Nanobody mutations and binding to a DUF1330 domain-containing protein

The target is a DUF1330 domain-containing protein from Actinomycetes: MNIDEREALVLCCLLWAAPGHADDLSDYEDRVLSLLGDHDGAVVHRAIADGEDGRPNEVQIYRFGSRDALESYLSDPRRTAMSEERDRVIARTQLFPIRLTSGGGAS

The starting binder is a nanobody, numbered sequentially along its chain: EVQLVESGGGLVQAGGSLRLSCAASGFLFSIQDVGWYRQAPGKQRVVVASISVFGSIYYPDSVKGRFTISRDNAKNTVYLQMNSLKPEDTAVYYCAKLLDYNGREVSHWGQGTQVTVSS

Modelled complex:
């Protein structure tokens, strides 16, 4: 299967809230994800879960138009100014590139 | 293929400084947590610095204030500035691609570079 890496960078982000901070994680993420549009980025999907049995509290899929756009977002002073809050409310993060497919099977 | 290539090791007098570099390839460096570990003869590999995608930095007390980790995403490179070196810092230093920053699990290691601090 040929992927369209030529046009976009697609990332999956798994987020685990610090104990007692599931709502704070969501509030923080609302703010930082609002910045994506300034960096040629967009949320493709955002899923919220209960965080039970070691599972993440959120699964997010984003798209950026280029690696430079991703770097611009990661270094945005508005995002980095919230780094202490991030460390307080998010216990664990995994971020990795993915390829989206056309779904397969009956929809 | 993931590759991590360290450079900058060598022999230095106590009190001196060295800067290690690690050139990374085969993965998207800018979204990856990375770190430096060291292994003295007969000892376990232990972390000496780590840096997350999101800017969090960790040092153990044994090197805090003397060692500085930094990254240059444009060059796919992570650095370790080592100042006020002591004979106890003598070890092979390894660049590491981290599986989980908070758990400090390593998915891939570099080949290592020798640092020797003479008294």
């Amino acid at each position: 299967m040929n992927i369209d890496e030529r046009e976009a960078l697609v990332l999956c982000c798994l987020l685990w809230a610090a104990p007692g901070h599931a709502d704070d994680l969501s509030d923080y993420e609302d703010r930082v994800l609002s910045l994506l549009g300034d960096h040629d980025g967009a949320v493709v999907h955002r899923a919220i879960a209960d965080g039970e049995d070691g599972r993440p509290n959120e699964v997010q899929i984003y798209r950026f138009g280029s690696r430079d756009a991703l770097e611009s977002y990661l270094s945005d002073p508005r995002r980095t100014a919230m780094s202490e809050e991030r460390d307080r409310v998010i216990a664990r993060t995994q971020l990795f590139p993915i390829r989206l497919t056309s779904g397969g099977g009956a929809s | 293929e993931v590759q991590l290539v360290e450079s900058g090791g060598g022999l230095v007098q106590a009190g001196g400084s060295l800067r290690l570099s690690c050139a990374a390839s085969g993965f998207l460096f800018s979204i990856q947590d990375v770190g430096w570990y060291r292994q003295a003869p007969g000892k376990q590999r232990v972390v000496v610095a780590s840096i997350s995608v999101f800017g969090s930095i960790y040092y153990p007390d044994s090197v805090k204030g003397r060692f500085t980790i930094s990254r240059d995403n444009a060059k796919n490179t992570v650095y370790l500035q080592m100042n006020s070196l002591k004979p106890e810092d003598t070890a092979v230093y390894y660049c590491a691609k981290l599986l989980d920053y908070n758990g400090r699990e390593v998915s891939h290691w570099g080949q290592g570079t020798q640092v020797t601090v003479s008294s």

Every structure and binding outcome described here comes from computational prediction, and none is measured.

1. Q: Would the L28F and D100Y variant hurt the binder's grip on the target? A: No, predicted binding holds about steady. In CDR1, F28 keeps the leucine's contacts with target L9 and R67 and also reaches L70. In CDR3, Y100 gives up the aspartate's salt bridge to target R92 and lies against target W16, R92 and Q94. Binder Y101 gains a backbone hydrogen bond with target T93, while binder I31 loses target L11 and binder N73 loses target E71. The gains and losses may cancel. The starting sequence remains the template, the best design so far on which each variant is built.

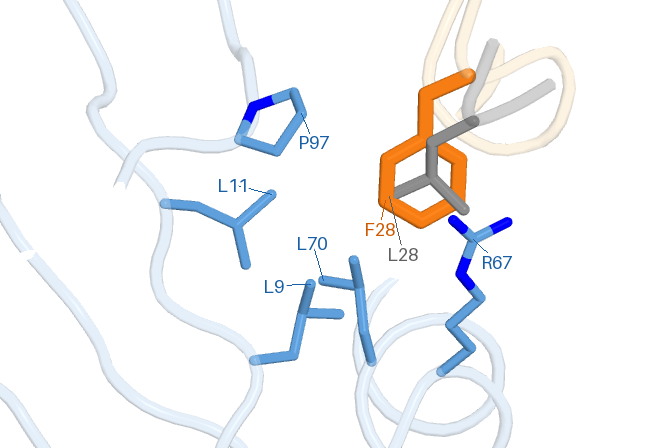
L28F is shown near target L9, L11, R67, L70 and P97, with the old side chain in gray, the new one in orange and target residues in blue. In every panel, a dashed line is a polar contact in that particular model; the text goes by what most predictions agree on, which may be fewer bonds.

2. Q: If the binder carried S56K, would its binding get stronger? A: No, it is expected to stay about the same. S56, in CDR2, hydrogen bonds to target D87. A lysine could in principle form a salt bridge with that acid, but here it only rests against it. Binder S30 gains some packing against target E71, and binder N73 loses its hydrogen bond to the same residue. The positive charge brings no evident benefit, and the template keeps S56.

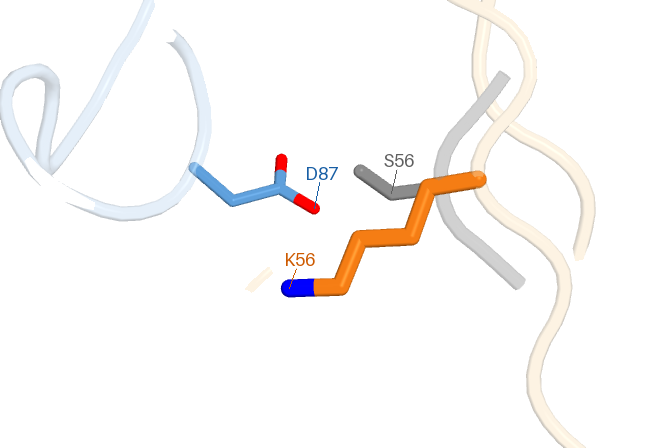
S56K is shown beside target D87.

3. Q: Does S30L give the target a stronger partner than the template? A: Yes, a stronger one in the prediction. S30, in CDR1, makes a hydrogen bond to target E71. Leucine trades that bond for packing along a target helix, against L70, E71 and L74. Covering those nonpolar leucines is probably worth more than a hydrogen bond that water could also supply. The gain comes even though binder V53 no longer rests on target L74, nor binder N73 on target E71. S30L joins the template.

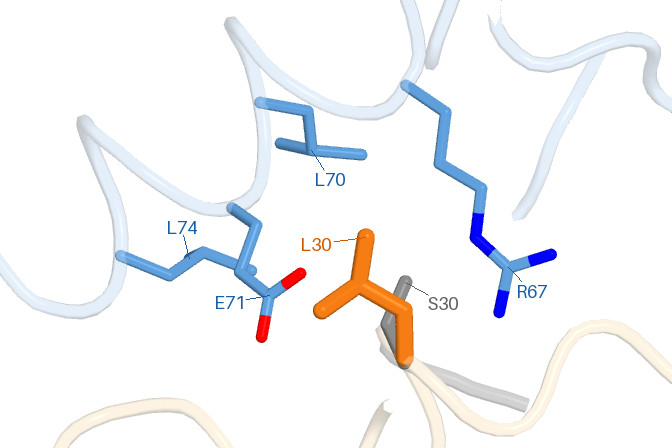
S30L is shown with target R67, L70, E71 and L74.

4. Q: Does the I31P variant gain or lose affinity for the target? A: It loses predicted affinity. I31, in CDR1, sits in a hydrophobic patch made of target L11, L70, L95, F96 and P97. Proline leaves this patch and meets target E71 and L74, while binder L30 moves off the helix and onto target P97. Proline restricts the backbone, so it may reshape the loop and leave both side chains less well placed. A new contact between binder F54 and target L74 does not make up the difference, and the template keeps I31.

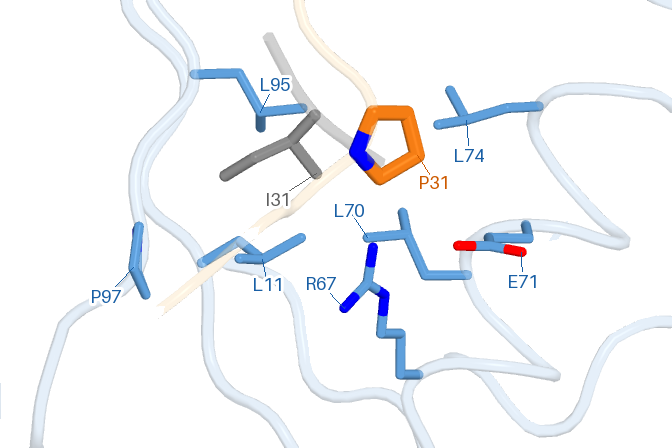
I31P is shown with target L11, L70, E71, L74, L95 and P97.

5. Q: Do L30Y and F54S together favour binding or disfavour it? A: They are predicted to disfavour it heavily. In the template, L30 covers the target helix, and F54 in CDR2 lies against target R79, R86 and T93. The variant cannot be placed reliably on the target, so its contacts are unknown. Serine lacks the broad face of the phenylalanine ring, and tyrosine may be too bulky at position 30, but the effects cannot be separated. Neither mutation is kept.

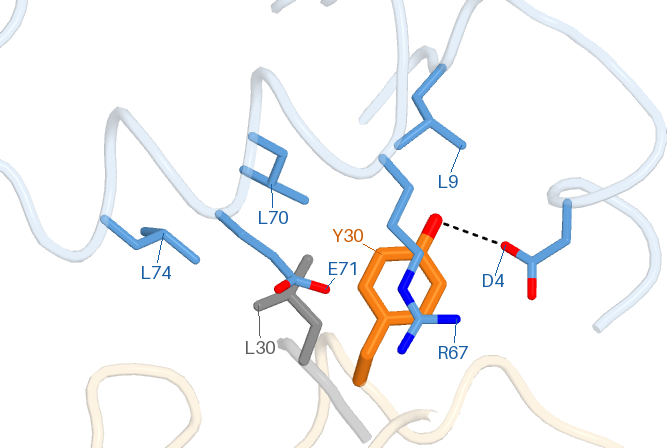
L30Y is shown with target D4, L9, R67, L70, E71 and L74.

6. Q: Would the L30H and S56I variant hurt the binder's grip? A: Yes, modelled binding weakens greatly, and no dependable bound arrangement emerges. Histidine puts a polar ring where leucine meets target L70, E71 and L74. Isoleucine has no hydroxyl to maintain the serine's hydrogen bond with target D87. Either change or both could be responsible, and the template is unchanged.

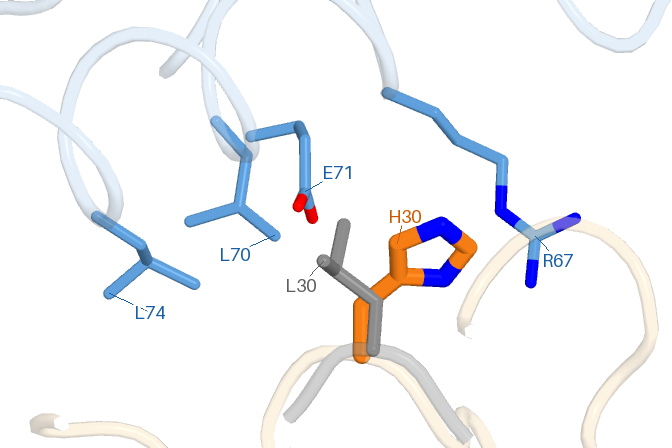
L30H is shown with target R67, L70, E71 and L74.

7. Q: If the binder carried L30S and N102T, would its binding get stronger? A: No, it is predicted to weaken instead. S30 recovers its hydrogen bond to target E71 but gives up target L70 and L74. In CDR3, where N102 only grazes target I90 and A91, T102 hydrogen bonds to the A91 backbone. Since leucine outperforms serine as a single change in variant 3, position 30 is the likelier source of the loss. The template retains L30 and N102.

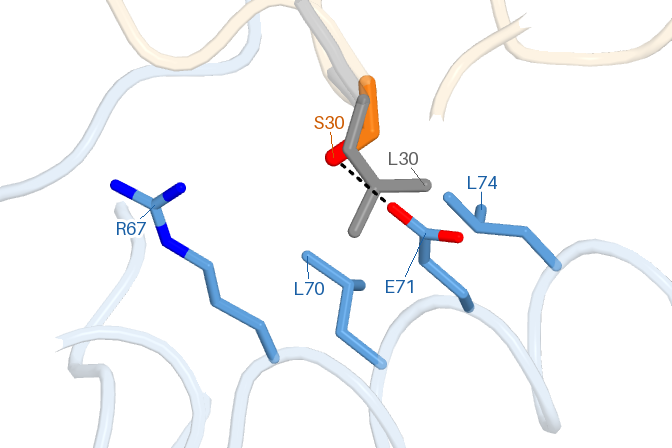
L30S is shown with target R67, L70, E71 and L74.

8. Q: Does S56E give the target a stronger partner than the template? A: No, the computed result is a weaker one. The serine's hydrogen bond to target D87 is replaced by a carboxylate close to that aspartate. Repulsion between the negative charges is the likely cause, which fits the tolerance of lysine at the same position. Binder V53 and F54 both gain contact with target L74 without rescuing the variant, so S56 stays.

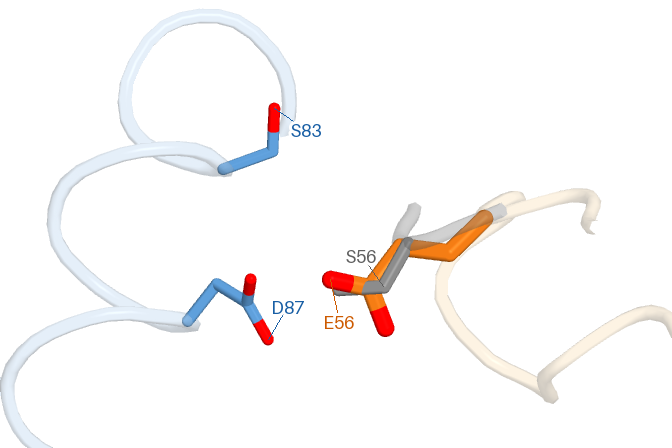
S56E is shown with target S83 and D87.

9. Q: Does L30D favour binding or disfavour it? A: It disfavours it, according to the prediction. Aspartate forms a salt bridge with target R67, but it also sits near the negative charge of target E71 and loses the leucine's packing along the helix. Binder V53 regains target L74, and binder N73 settles against target E71 again. The salt bridge apparently cannot pay for both the repulsion and the lost nonpolar contact. The template keeps L30.

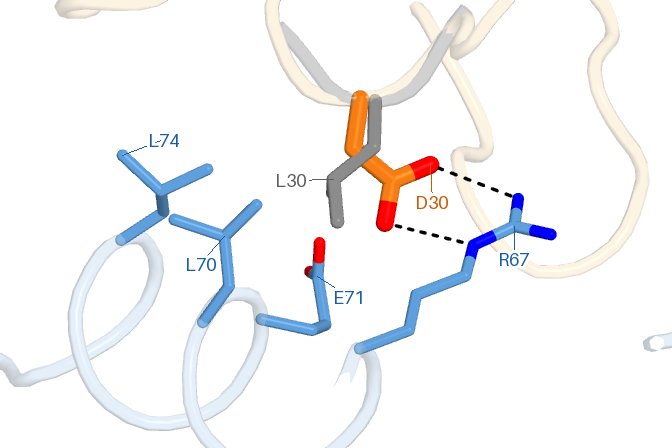
L30D is shown with target R67, L70, E71 and L74.

10. Q: Would N102V hurt the binder's grip on the target? A: No, binding is expected to hold steady. N102 lightly brushes target I90 and A91 in this template, and valine likewise only skims A91. Binder V53 and F54 pick up contact with target L74, to no clear effect. Position 102 seems to lie at the rim of the interface, where a hydrophobic side chain has little to bury. The mutation is not carried forward.

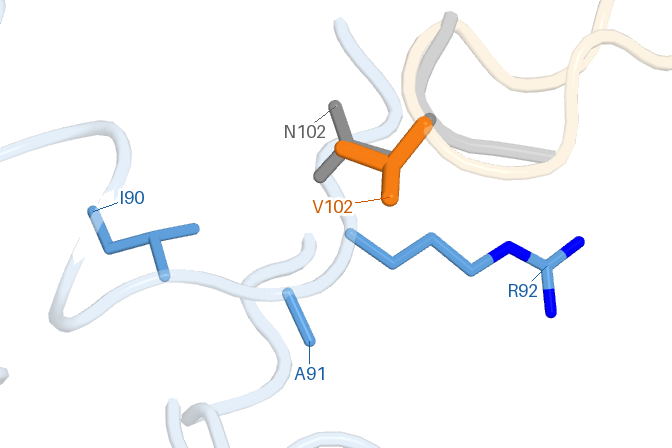
N102V is shown with target I90, A91 and R92.

11. Q: If the binder carried I31V and V53A, would its binding get stronger? A: Yes, it is predicted to get stronger. V31 keeps target L11 and L95 but lacks the isoleucine's contacts with L70, F96 and P97. In CDR2, V53 makes a backbone hydrogen bond to target R79, whereas A53 merely brushes target L74. The backbone of binder F54 now takes over the bond to R79, and F54 also gains contact with L74. The smaller side chains may let F54 settle more snugly, though neither mutation can be credited alone. Both join the template.

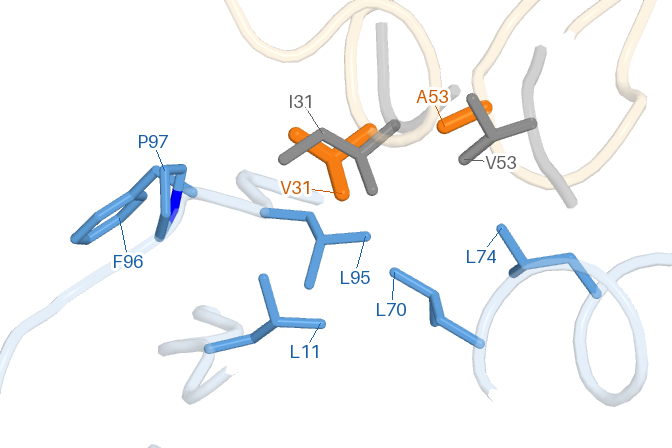
I31V and V53A are shown with target L11, L70, L74, L95, F96 and P97.

12. Q: Do V31L and F54E give the target a stronger partner than the template? A: No, a far weaker one is predicted, with no trustworthy placement on the target. In the template, F54 lies among target L74, R86, T93 and L95, and V31 touches target L11 and L95. Although target arginines are nearby, glutamate would bring a charge next to leucines and remove the ring's packing surface. Leucine at position 31 may also crowd its site. The two effects are not separable, and both mutations are dropped.

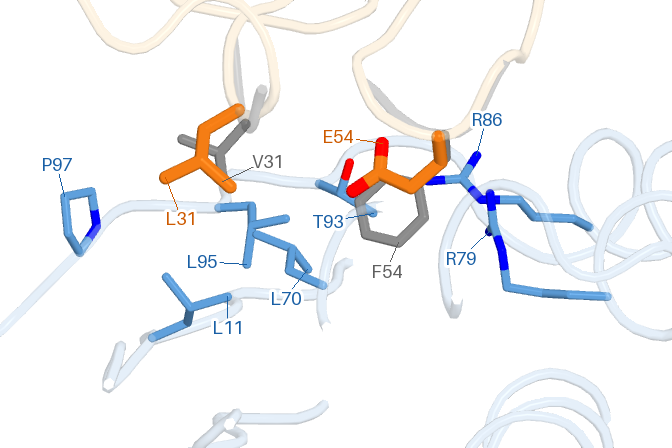
F54E and V31L are shown with target L11, L70, R79, R86, T93, L95 and P97.

13. Q: Does the V31M and F54Q variant gain or lose affinity? A: It loses a great deal of predicted affinity, and its position on the target is too uncertain to read contacts from. Glutamine is neutral, so an added charge is not needed for a large loss at this pair of positions. Removing the ring that meets target L74, R86, T93 and L95 is a plausible cause. However, the longer methionine could also fit poorly against target L11 and L95. The template keeps V31 and F54.

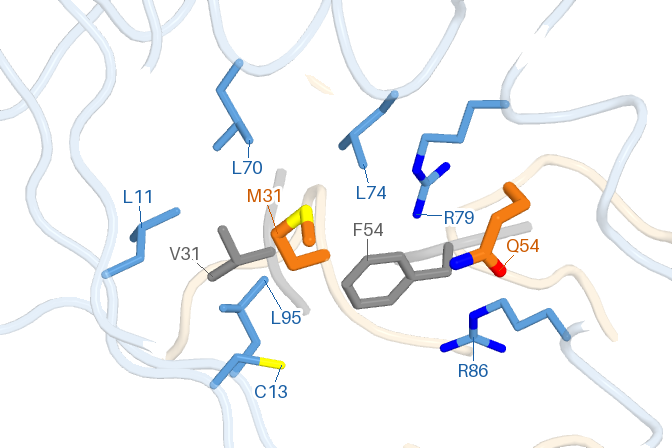
F54Q and V31M are shown with target L11, C13, L70, L74, R79, R86 and L95.

14. Q: Does N102S favour binding or disfavour it? A: Neither, the prediction suggests. In the current template, N102 hydrogen bonds to the backbone of target A91, and serine does the same. Framework residue N76 of the binder loses its hydrogen bond to target R67 at no evident cost. Together with the valine result, this suggests that position 102 is tolerant. The template stays as it is.

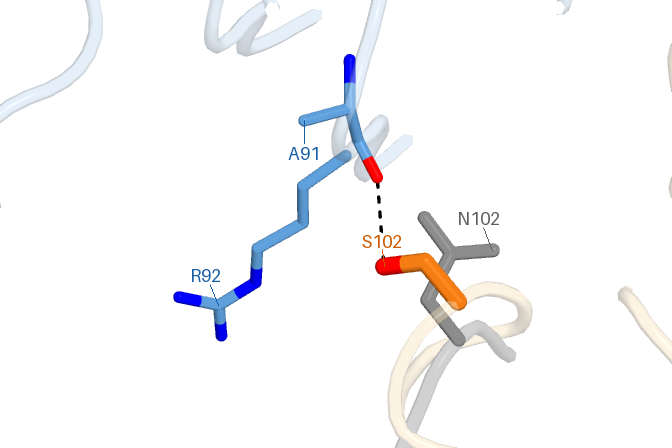
N102S is shown with target A91 and R92.

15. Q: Would the L28I and F54Y variant hurt the binder's grip? A: Yes, computed binding weakens sharply. I28 keeps the leucine's contact with target P97 but loses L9. Y54 lies against target L74, R79 and R86, but gives up the strand residues T93 and L95 and the backbone hydrogen bond to R79. New packing of binder V31 on target L70 and binder D100 on target R92 does not compensate. The added hydroxyl may push the ring off the strand, though the altered branching at position 28 could also matter. Both mutations are chemically conservative, yet the pair is not kept.

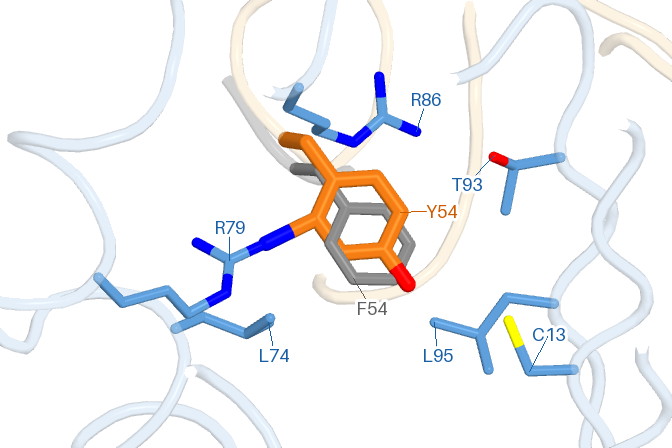
F54Y is shown with target C13, L74, R79, R86, T93 and L95.

16. Q: If the binder carried F29N, would its binding get stronger? A: No, it is expected to become much weaker, and the variant finds no reliable bound position. F29, in CDR1, has no consistent contact with the target, so contacts do not explain the result. A phenylalanine here often points into the core of a nanobody, and it may brace the loop that presents binder L28, L30 and V31. The template keeps F29.

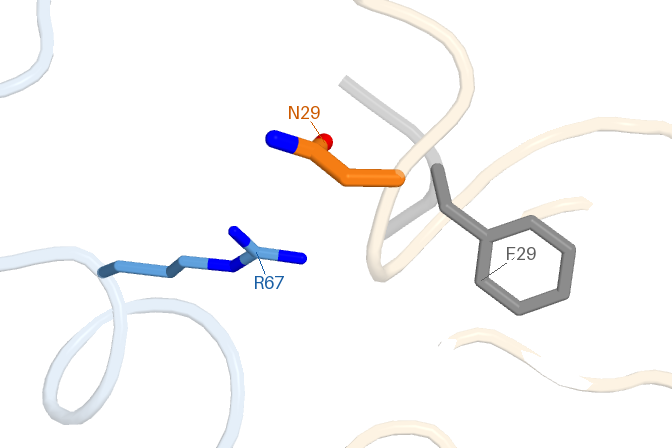
F29N is shown near target R67, with the variant laid onto the template's pose.

17. Q: Does L30S alone give the target a stronger partner than the template? A: No, a far weaker one in the prediction. Where leucine presses against target L70, E71 and L74, serine only grazes them, and this time it makes no hydrogen bond to E71. Binder N73 bonds to that glutamate, while binder N76 loses its bond to target R67. As a single change, this supports the inference that position 30 needs enough nonpolar bulk to cover the helix. L30 is retained.

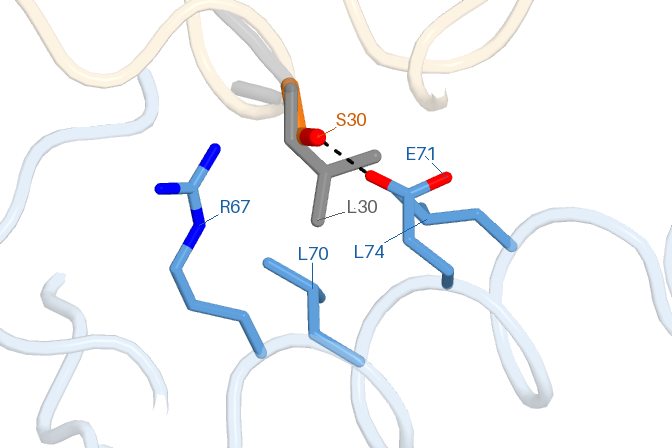
L30S is shown with target R67, L70, E71 and L74.

The best design overall is variant 11, which carries S30L, I31V and V53A. It is predicted to bind far better than the starting nanobody, and its modelled interface is of moderate confidence.

Its sequence is: EVQLVESGGGLVQAGGSLRLSCAASGFLFLVQDVGWYRQAPGKQRVVVASISAFGSIYYPDSVKGRFTISRDNAKNTVYLQMNSLKPEDTAVYYCAKLLDYNGREVSHWGQGTQVTVSS

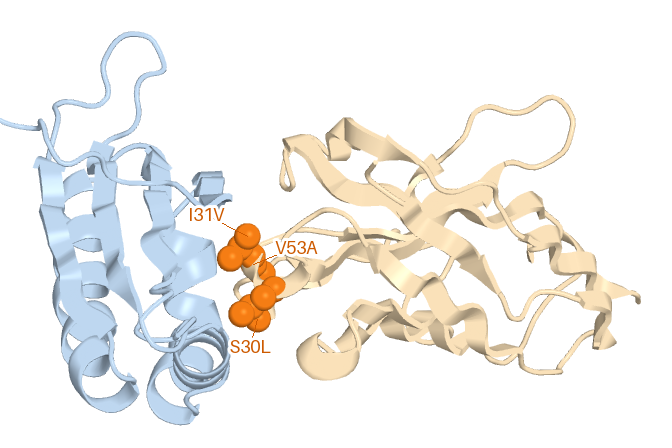
The whole final complex is shown with the target in pale blue, the binder in pale orange and the side chains that differ from the start as orange spheres.

Against this target, the predictions favour a closely fitted hydrophobic centre on the binder. Leucine at position 30 covers target L70, E71 and L74, and phenylalanine at 54 spans target L74, R86, T93 and L95 while its backbone bonds to R79. Beside them, binder L28 meets target L9 and P97, and binder V31 meets target L11 and L95. The compact pairing of V31 with A53 is preferred, and F29 appears to be needed as internal support. Around this centre, binder S56 bonds to target D87, binder N76 to target R67, binder D100 to target R92 and binder N102 to the backbone of target A91. This polar rim seems more forgiving, accepting lysine at 56 and valine or serine at 102 without improvement.

The predictions argue against serine or aspartate at binder position 30, proline at 31, asparagine at 29 and a negative charge at 56 beside target D87. They also favour leaving F54 alone: every variant that replaces it, even with tyrosine, fares far worse, although each carries a second mutation that may share the blame.